# Designing a minibinder for CheW

A lone tryptophan, the only one in the target chain, lies in a loop at the binding site on the bacterial chemotaxis protein CheW. Around it are nonpolar strand residues, further loops and a helical stretch near the chain's end. Facing them is a 63-residue minibinder with three helices. All structures and binding effects here are computed, and none is measured.

The CheW sequence: MAESQTDPAGGNTPPLQVVSFRLFNEVYALDILYVQEIIRMLPVTHVPRAAEWIAGVINLRGQIIPLIRLASRLGLDVEQPGRNTRFMIVRGRDQGLGLIVDEVLEVLRLSPQVLEPPPSHLAHRDYIQAVSKQERGLVIVLDPQKILYHPSRHEALQEAL

The starting binder: SVIEEIEKFKKKLKKKFKNSDDDDDKEVEKFVKKMIKLIQENKFDEKSVKYVLKFLSYYVLNP

Mutations are always in the binder. Each variant is compared with the parent, meaning the best design so far.

## Helix 3 and its flanking loops

Is F55M affinity-enhancing, affinity-reducing or affinity-neutral?

Affinity-reducing, by prediction. The binder's F55, in helix 3, rests in a hydrophobic patch formed by CheW's W53, P66, I68 and L97. Methionine keeps only P66 from that set and reaches the target's L148 instead. Contacts also shift elsewhere along the helix, with S48, Y51 and V52 each losing a target neighbour while Y58 and Y59 pick up new ones. A thin, flexible chain probably covers this patch less well than a flat ring.

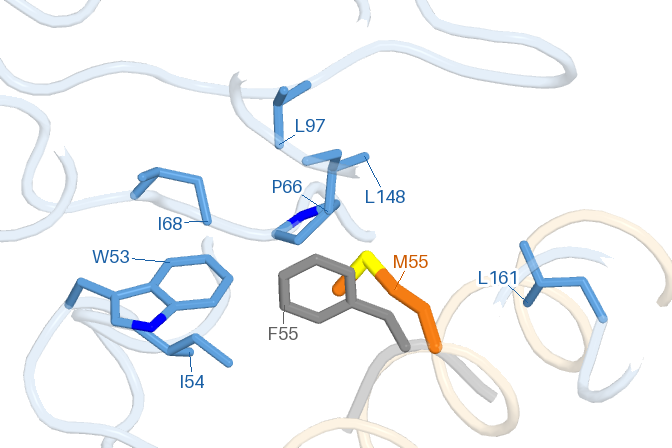
F55M among CheW's W53, P66, I68, L97 and L148, with the old side chain gray, the new one orange and target residues blue. Each close-up shows one of several predicted models, with close polar atoms joined by dashes; only those that persist from model to model count as bonds in the text.

Is the effect of N62R on affinity positive, negative or null?

The predicted effect is null, and the parent stays. The binder's N62, in the loop after helix 3, only grazes CheW's R153. Arginine brings a like charge close to that residue, yet no clear penalty follows, perhaps because both long side chains can turn toward water.

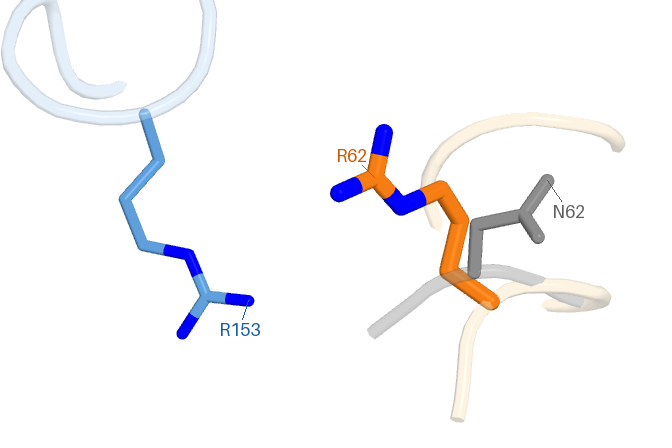
N62R beside CheW's R153.

Gain, loss or no change from Y58F?

No change is predicted, so Y58 is kept. This helix 3 tyrosine hydrogen-bonds to the backbone of CheW's R153 and leans on its L157. Phenylalanine lies against the target's R153, A156 and L157, and bonds to R153 through its own backbone. The hydroxyl appears dispensable when the ring remains.

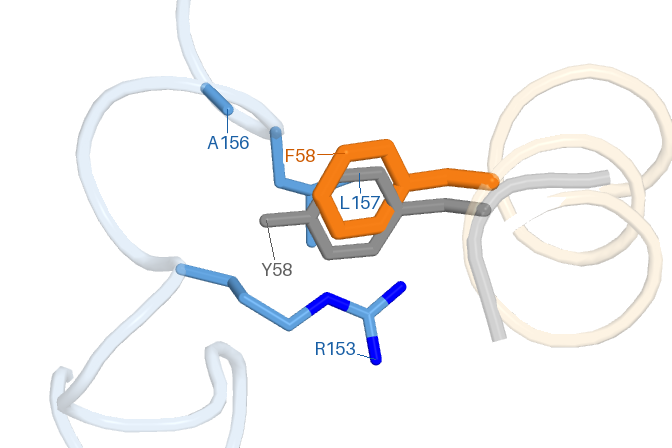
Y58F with CheW's R153, A156 and L157.

Does F44M+K54Q+F55Y damage binding to the target?

It doesn't; predicted binding is stable, and the parent stays. In the loop before helix 3, F44 touches CheW's N59, G62 and I64, whereas methionine touches only I64. Binder position 54 has no lasting contact with either side chain. Y55 keeps the target's P66 and L97 and gives up W53 and I68, but meets Y149 and hydrogen-bonds to the backbone of L148. Gains and losses may cancel, so no single mutation can be called neutral.

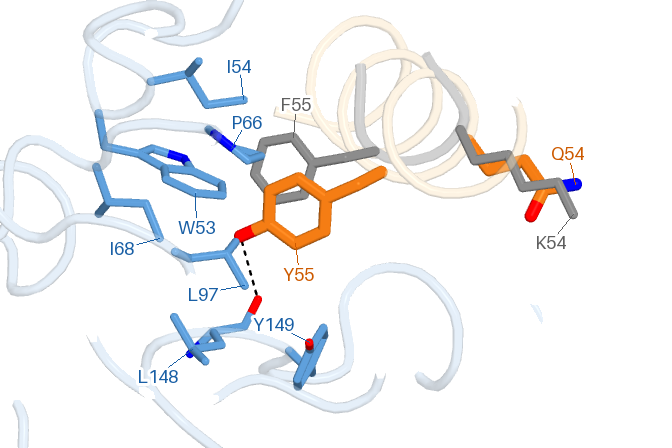
F55Y and K54Q near CheW's W53, P66, I68, L97, L148 and Y149.

Is the F44T variant worse at binding than the parent?

No, it is predicted to be better, and it becomes the parent. Threonine retains the contact with CheW's I64 while giving up N59 and G62. Farther away, the binder's Y58 gains the target's A156, and Y59 gains L157. The local contacts do not explain the improvement. Possibly a small, partly polar residue suits this loop better than a bulky ring and lets helix 3 settle.

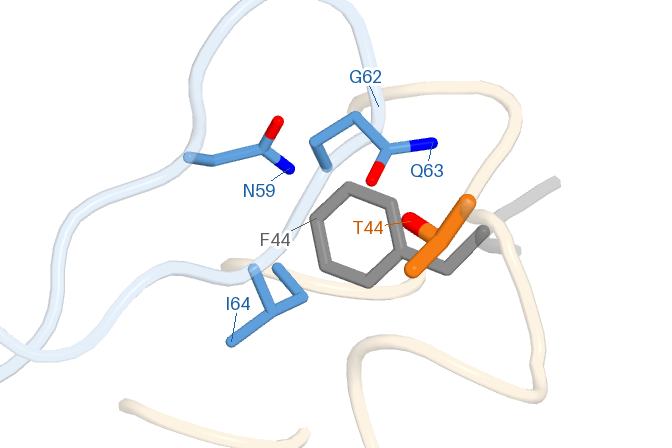
F44T beside CheW's N59, G62, Q63 and I64.

## Across the face of helices 2 and 3

Is V28A+Y51M+F55A affinity-enhancing, affinity-reducing or affinity-neutral?

Strongly affinity-reducing in the prediction, which no longer places the binder reliably. In the parent, V28 of helix 2 touches CheW's P48, Y51 of helix 3 lies against its P66, Q95 and L161, and F55 occupies the hydrophobic patch. All three mutations remove bulk. Losing the ring at 55 is a plausible cause, given F55M, but this variant cannot separate the effects.

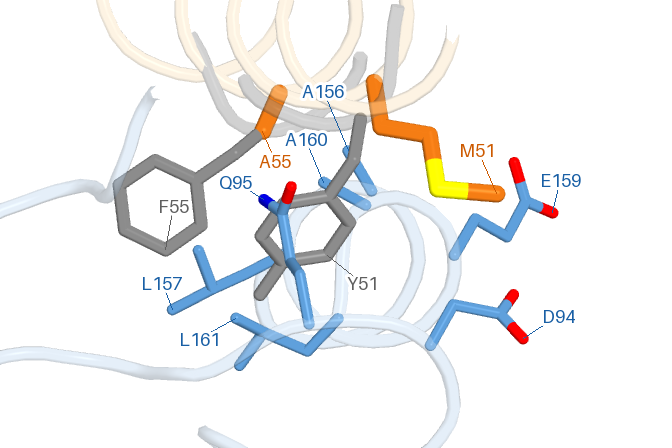
F55A and Y51M, with CheW's D94, Q95, L157 and L161.

Is the effect of S48Y on affinity positive, negative or null?

Negative, as modelled. Early in helix 3, S48 sits against CheW's Q63 and I64 and hydrogen-bonds to the I64 backbone. Tyrosine touches the target's Q63 and Q95 but loses that bond. The binder's D45 also loses its backbone bond to CheW's G62, though T44 gains a bond there, and V49 and F55 lose the target's I64 and I68 respectively. The ring seems too large for a spot where serine brings the helix close to the strand.

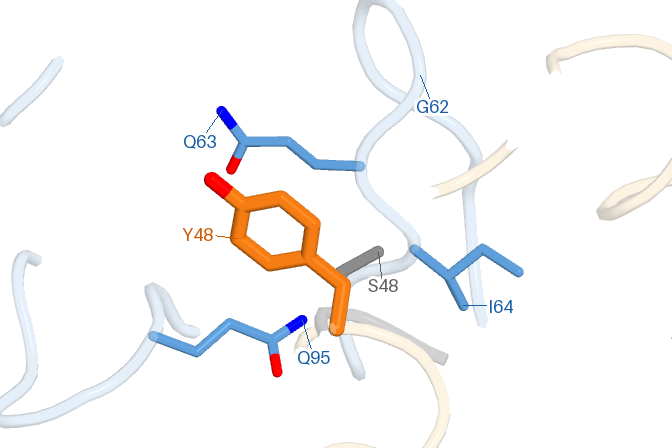
S48Y with CheW's G62, Q63, I64 and Q95.

Gain, loss or no change from F31M?

A large predicted loss. F31, in helix 2, spans T45, V47 and P48 on a CheW loop, and methionine reaches only P48. Contacts between helix 3 and the target's tail also rearrange. The broad, rigid ring probably anchors helix 2 in a way that a flexible hydrophobic chain cannot.

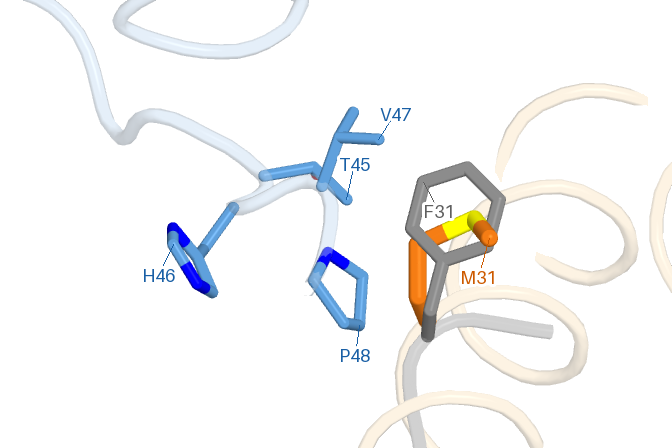
F31M against CheW's T45, H46, V47 and P48.

Does F31S+Y59V+V60F damage binding to the target?

It does; predicted binding suffers badly, and no trustworthy bound arrangement emerges. Serine removes the ring at 31. Valine replaces Y59, which lies on CheW's W53 and L157, and phenylalanine adds bulk where V60 meets the target's A50. F31M suggests that losing the first ring could account for much of the damage, but the other mutations may contribute.

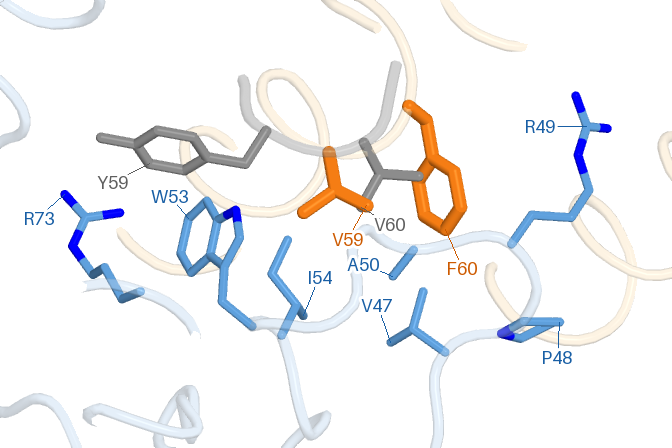
Y59V and V60F near CheW's V47, P48, A50, W53 and I54.

Is the T44E variant worse at binding than the parent?

Yes, it is predicted to be worse. Glutamate keeps threonine's contact with CheW's I64 and adds G62, while the binder's Y59 gains a hydrogen bond to the target's H150 backbone. The added contacts do not account for the result. One likely cost is an unpaired charge beside the nonpolar I64. Both phenylalanine and glutamate fare worse than threonine, suggesting a preference for something small and uncharged.

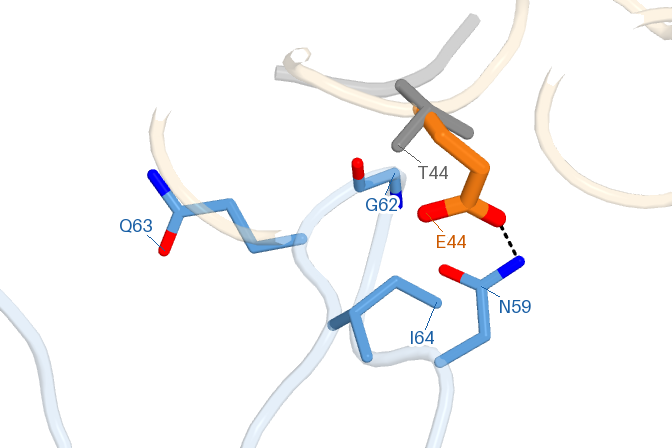
T44E beside CheW's N59, G62, Q63 and I64.

## Along helix 3

Is F55W affinity-enhancing, affinity-reducing or affinity-neutral?

Affinity-enhancing, by prediction, and this variant becomes the parent. Tryptophan preserves phenylalanine's contacts with CheW's W53, P66, I68 and L97 and extends to I54. Its larger ring system probably buries more of the patch. That reading fits the poorer result with methionine and is compatible with the combinations containing tyrosine and alanine.

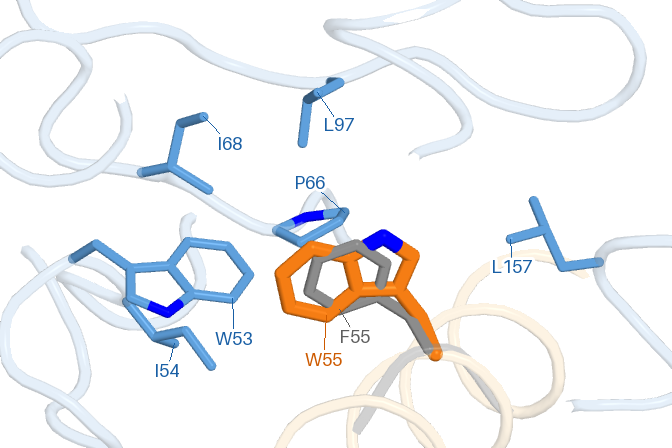
F55W among CheW's W53, I54, P66, I68 and L97.

Is the effect of E41K+Y58K+V60I on affinity positive, negative or null?

The computed effect is negative. Binder position 41, in helix 2, stays clear of the target with either charge. K58 gives up the tyrosine's contact with CheW's L157 and merely brushes Y149. I60 adds the target's V47 to the existing A50 contact. W55 and Y59 gain backbone partners on CheW, while D45 loses its hold on Q63. Trading a ring for a charge at 58 may hurt, but the blame cannot be assigned here.

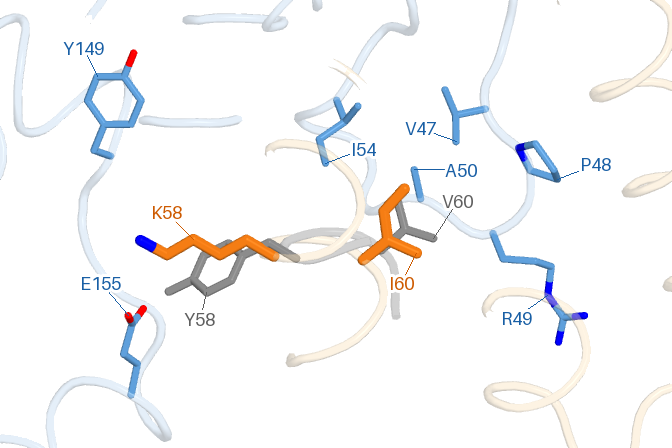
V60I and Y58K near CheW's V47, A50, I54 and Y149.

Gain, loss or no change from D45P+Y51R+L61I?

A predicted gain, and all three mutations pass into the new parent. In this background Y51 rests against CheW's D94 and Q95. Arginine forms a salt bridge with D94 and hydrogen-bonds to its backbone and to the target's Q63.

In the loop, P45 still touches CheW's Q63 but gives up the aspartate's hydrogen bonds to Q63 and G62. The binder's T44 now bonds to the G62 backbone, while I39 and N42 reach the target's I64 and N59. Position 61 has no persistent target contact before or after. The salt bridge and a stiffer loop are both plausible benefits, and neither is isolated.

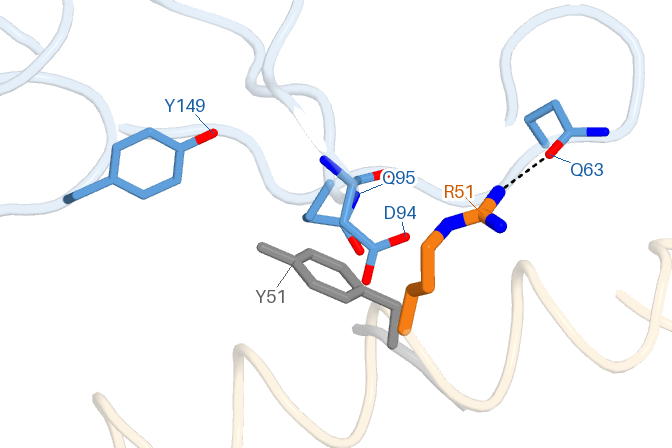
Y51R with CheW's Q63, D94 and Q95.

## Around the rim of the site

Does Y59F damage binding to the target?

It doesn't; binding is predicted to hold steady, and Y59 stays. Near the end of helix 3, phenylalanine keeps the contact with CheW's W53 but loses the hydrogen bond to the H150 backbone. That bond seems to add little, perhaps because water can replace it.

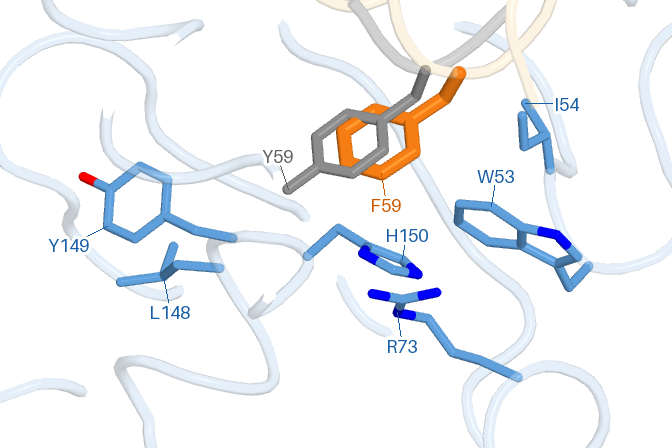
Y59F beside CheW's W53, Y149 and H150.

Is the E27A variant worse at binding than the parent?

No, the two are comparable in prediction, and the parent is retained. E27, in helix 2, lies against CheW's P48, which alanine scarcely reaches. The contact is probably incidental, since proline offers the charge no partner and the binder's F31 already covers it.

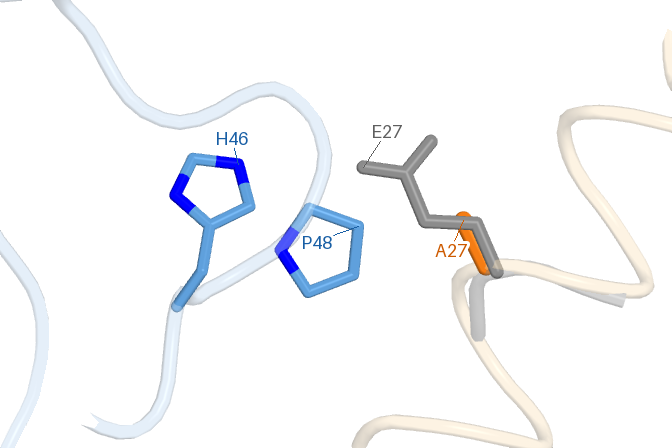
E27A near CheW's H46 and P48.

Is V60I on its own affinity-enhancing, affinity-reducing or affinity-neutral?

Affinity-reducing, as modelled. In this parent, V60 near the end of helix 3 touches CheW's V47 and A50. Isoleucine is larger, yet keeps only A50. It reached V47 in the earlier combination, which also fared worse, so that contact alone is an unlikely explanation. The space may simply fit valine better, which would be consistent with the poor variant containing V60F too.

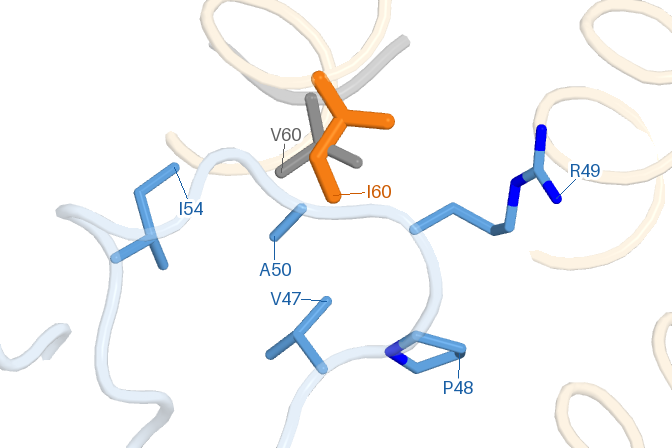
V60I with CheW's V47, P48, A50 and I54.

Is the effect of R51K on affinity positive, negative or null?

Null in the prediction, so R51 remains. Lysine loses the salt bridge with CheW's D94 and the hydrogen bonds to D94 and Q63. It lies against the target's Q95 instead, bonding to it through the backbone. The salt bridge therefore looks nonessential, which cautions against crediting it for the gain from D45P+Y51R+L61I.

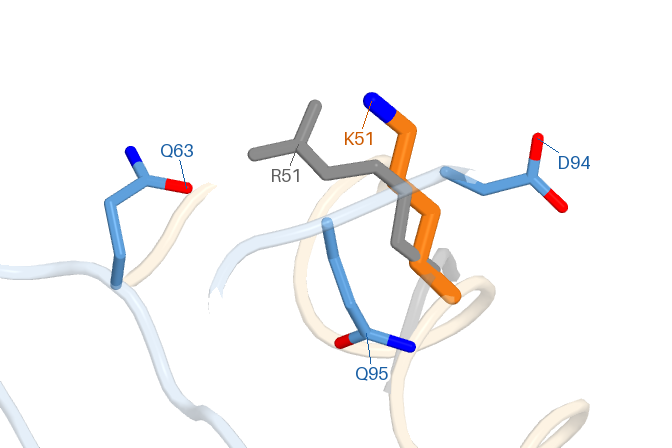
R51K beside CheW's Q63, D94 and Q95.

Gain, loss or no change from F17L?

No change is expected, and F17 is kept. From the loop after helix 1, either side chain rests against CheW's R49. Nonpolar contact with the arginine's long side chain seems sufficient, with no evident need for a ring. The binder's P45 loses its contact with the target's Q63, as it does in every variant of this parent, so that contact is probably marginal.

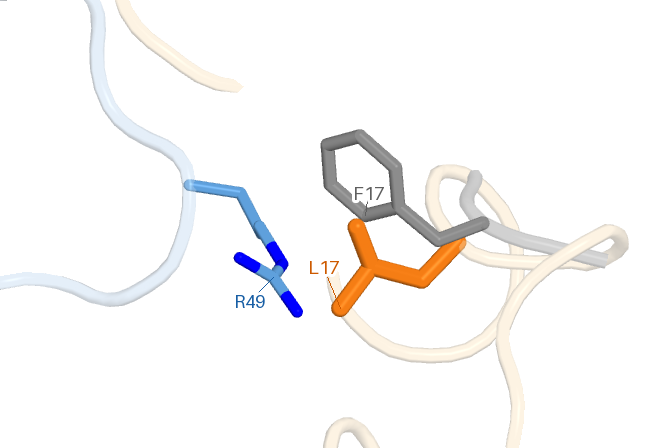
F17L against CheW's R49.

## The whole interface

The best design carries F44T, D45P, Y51R, F55W and L61I. It is predicted to bind far better than the starting binder, and its interface is modelled with confidence.

Its sequence: SVIEEIEKFKKKLKKKFKNSDDDDDKEVEKFVKKMIKLIQENKTPEKSVKRVLKWLSYYVINP

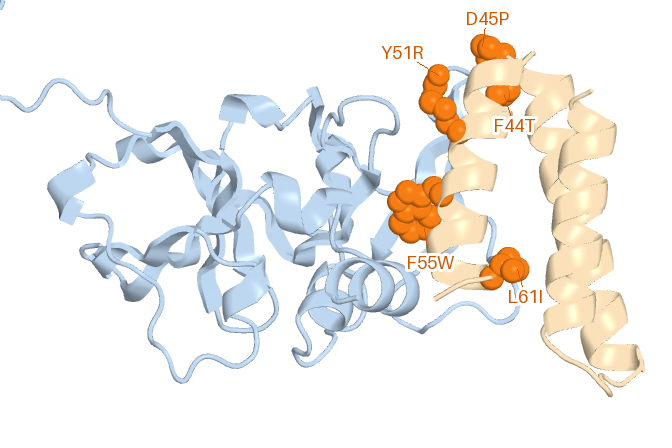
The final complex, with CheW pale blue, the binder pale orange and the side chains that differ from the start shown as orange spheres.

The predictions favor two aromatic anchors on the binder. Position 55 does best with tryptophan, covering CheW's W53, I54, P66, I68 and L97. Position 31 favors phenylalanine across the target's loop from T45 to P48. Between them, the binder's V52 and L56 add nonpolar contact, though neither was varied.

Elsewhere the predictions favor compact side chains: threonine at 44 beside CheW's I64, serine at 48 to bond with the I64 backbone, and valine at 60 against the target's V47 and A50. The rim is more forgiving. Tyrosine or phenylalanine serves at binder positions 58 and 59, arginine or lysine at 51, phenylalanine or leucine at 17, and glutamate or alanine at 27.

The changes to avoid, according to the predictions, are replacing either anchor with a slimmer side chain, adding bulk at 48 or 60, and placing a negative charge at 44.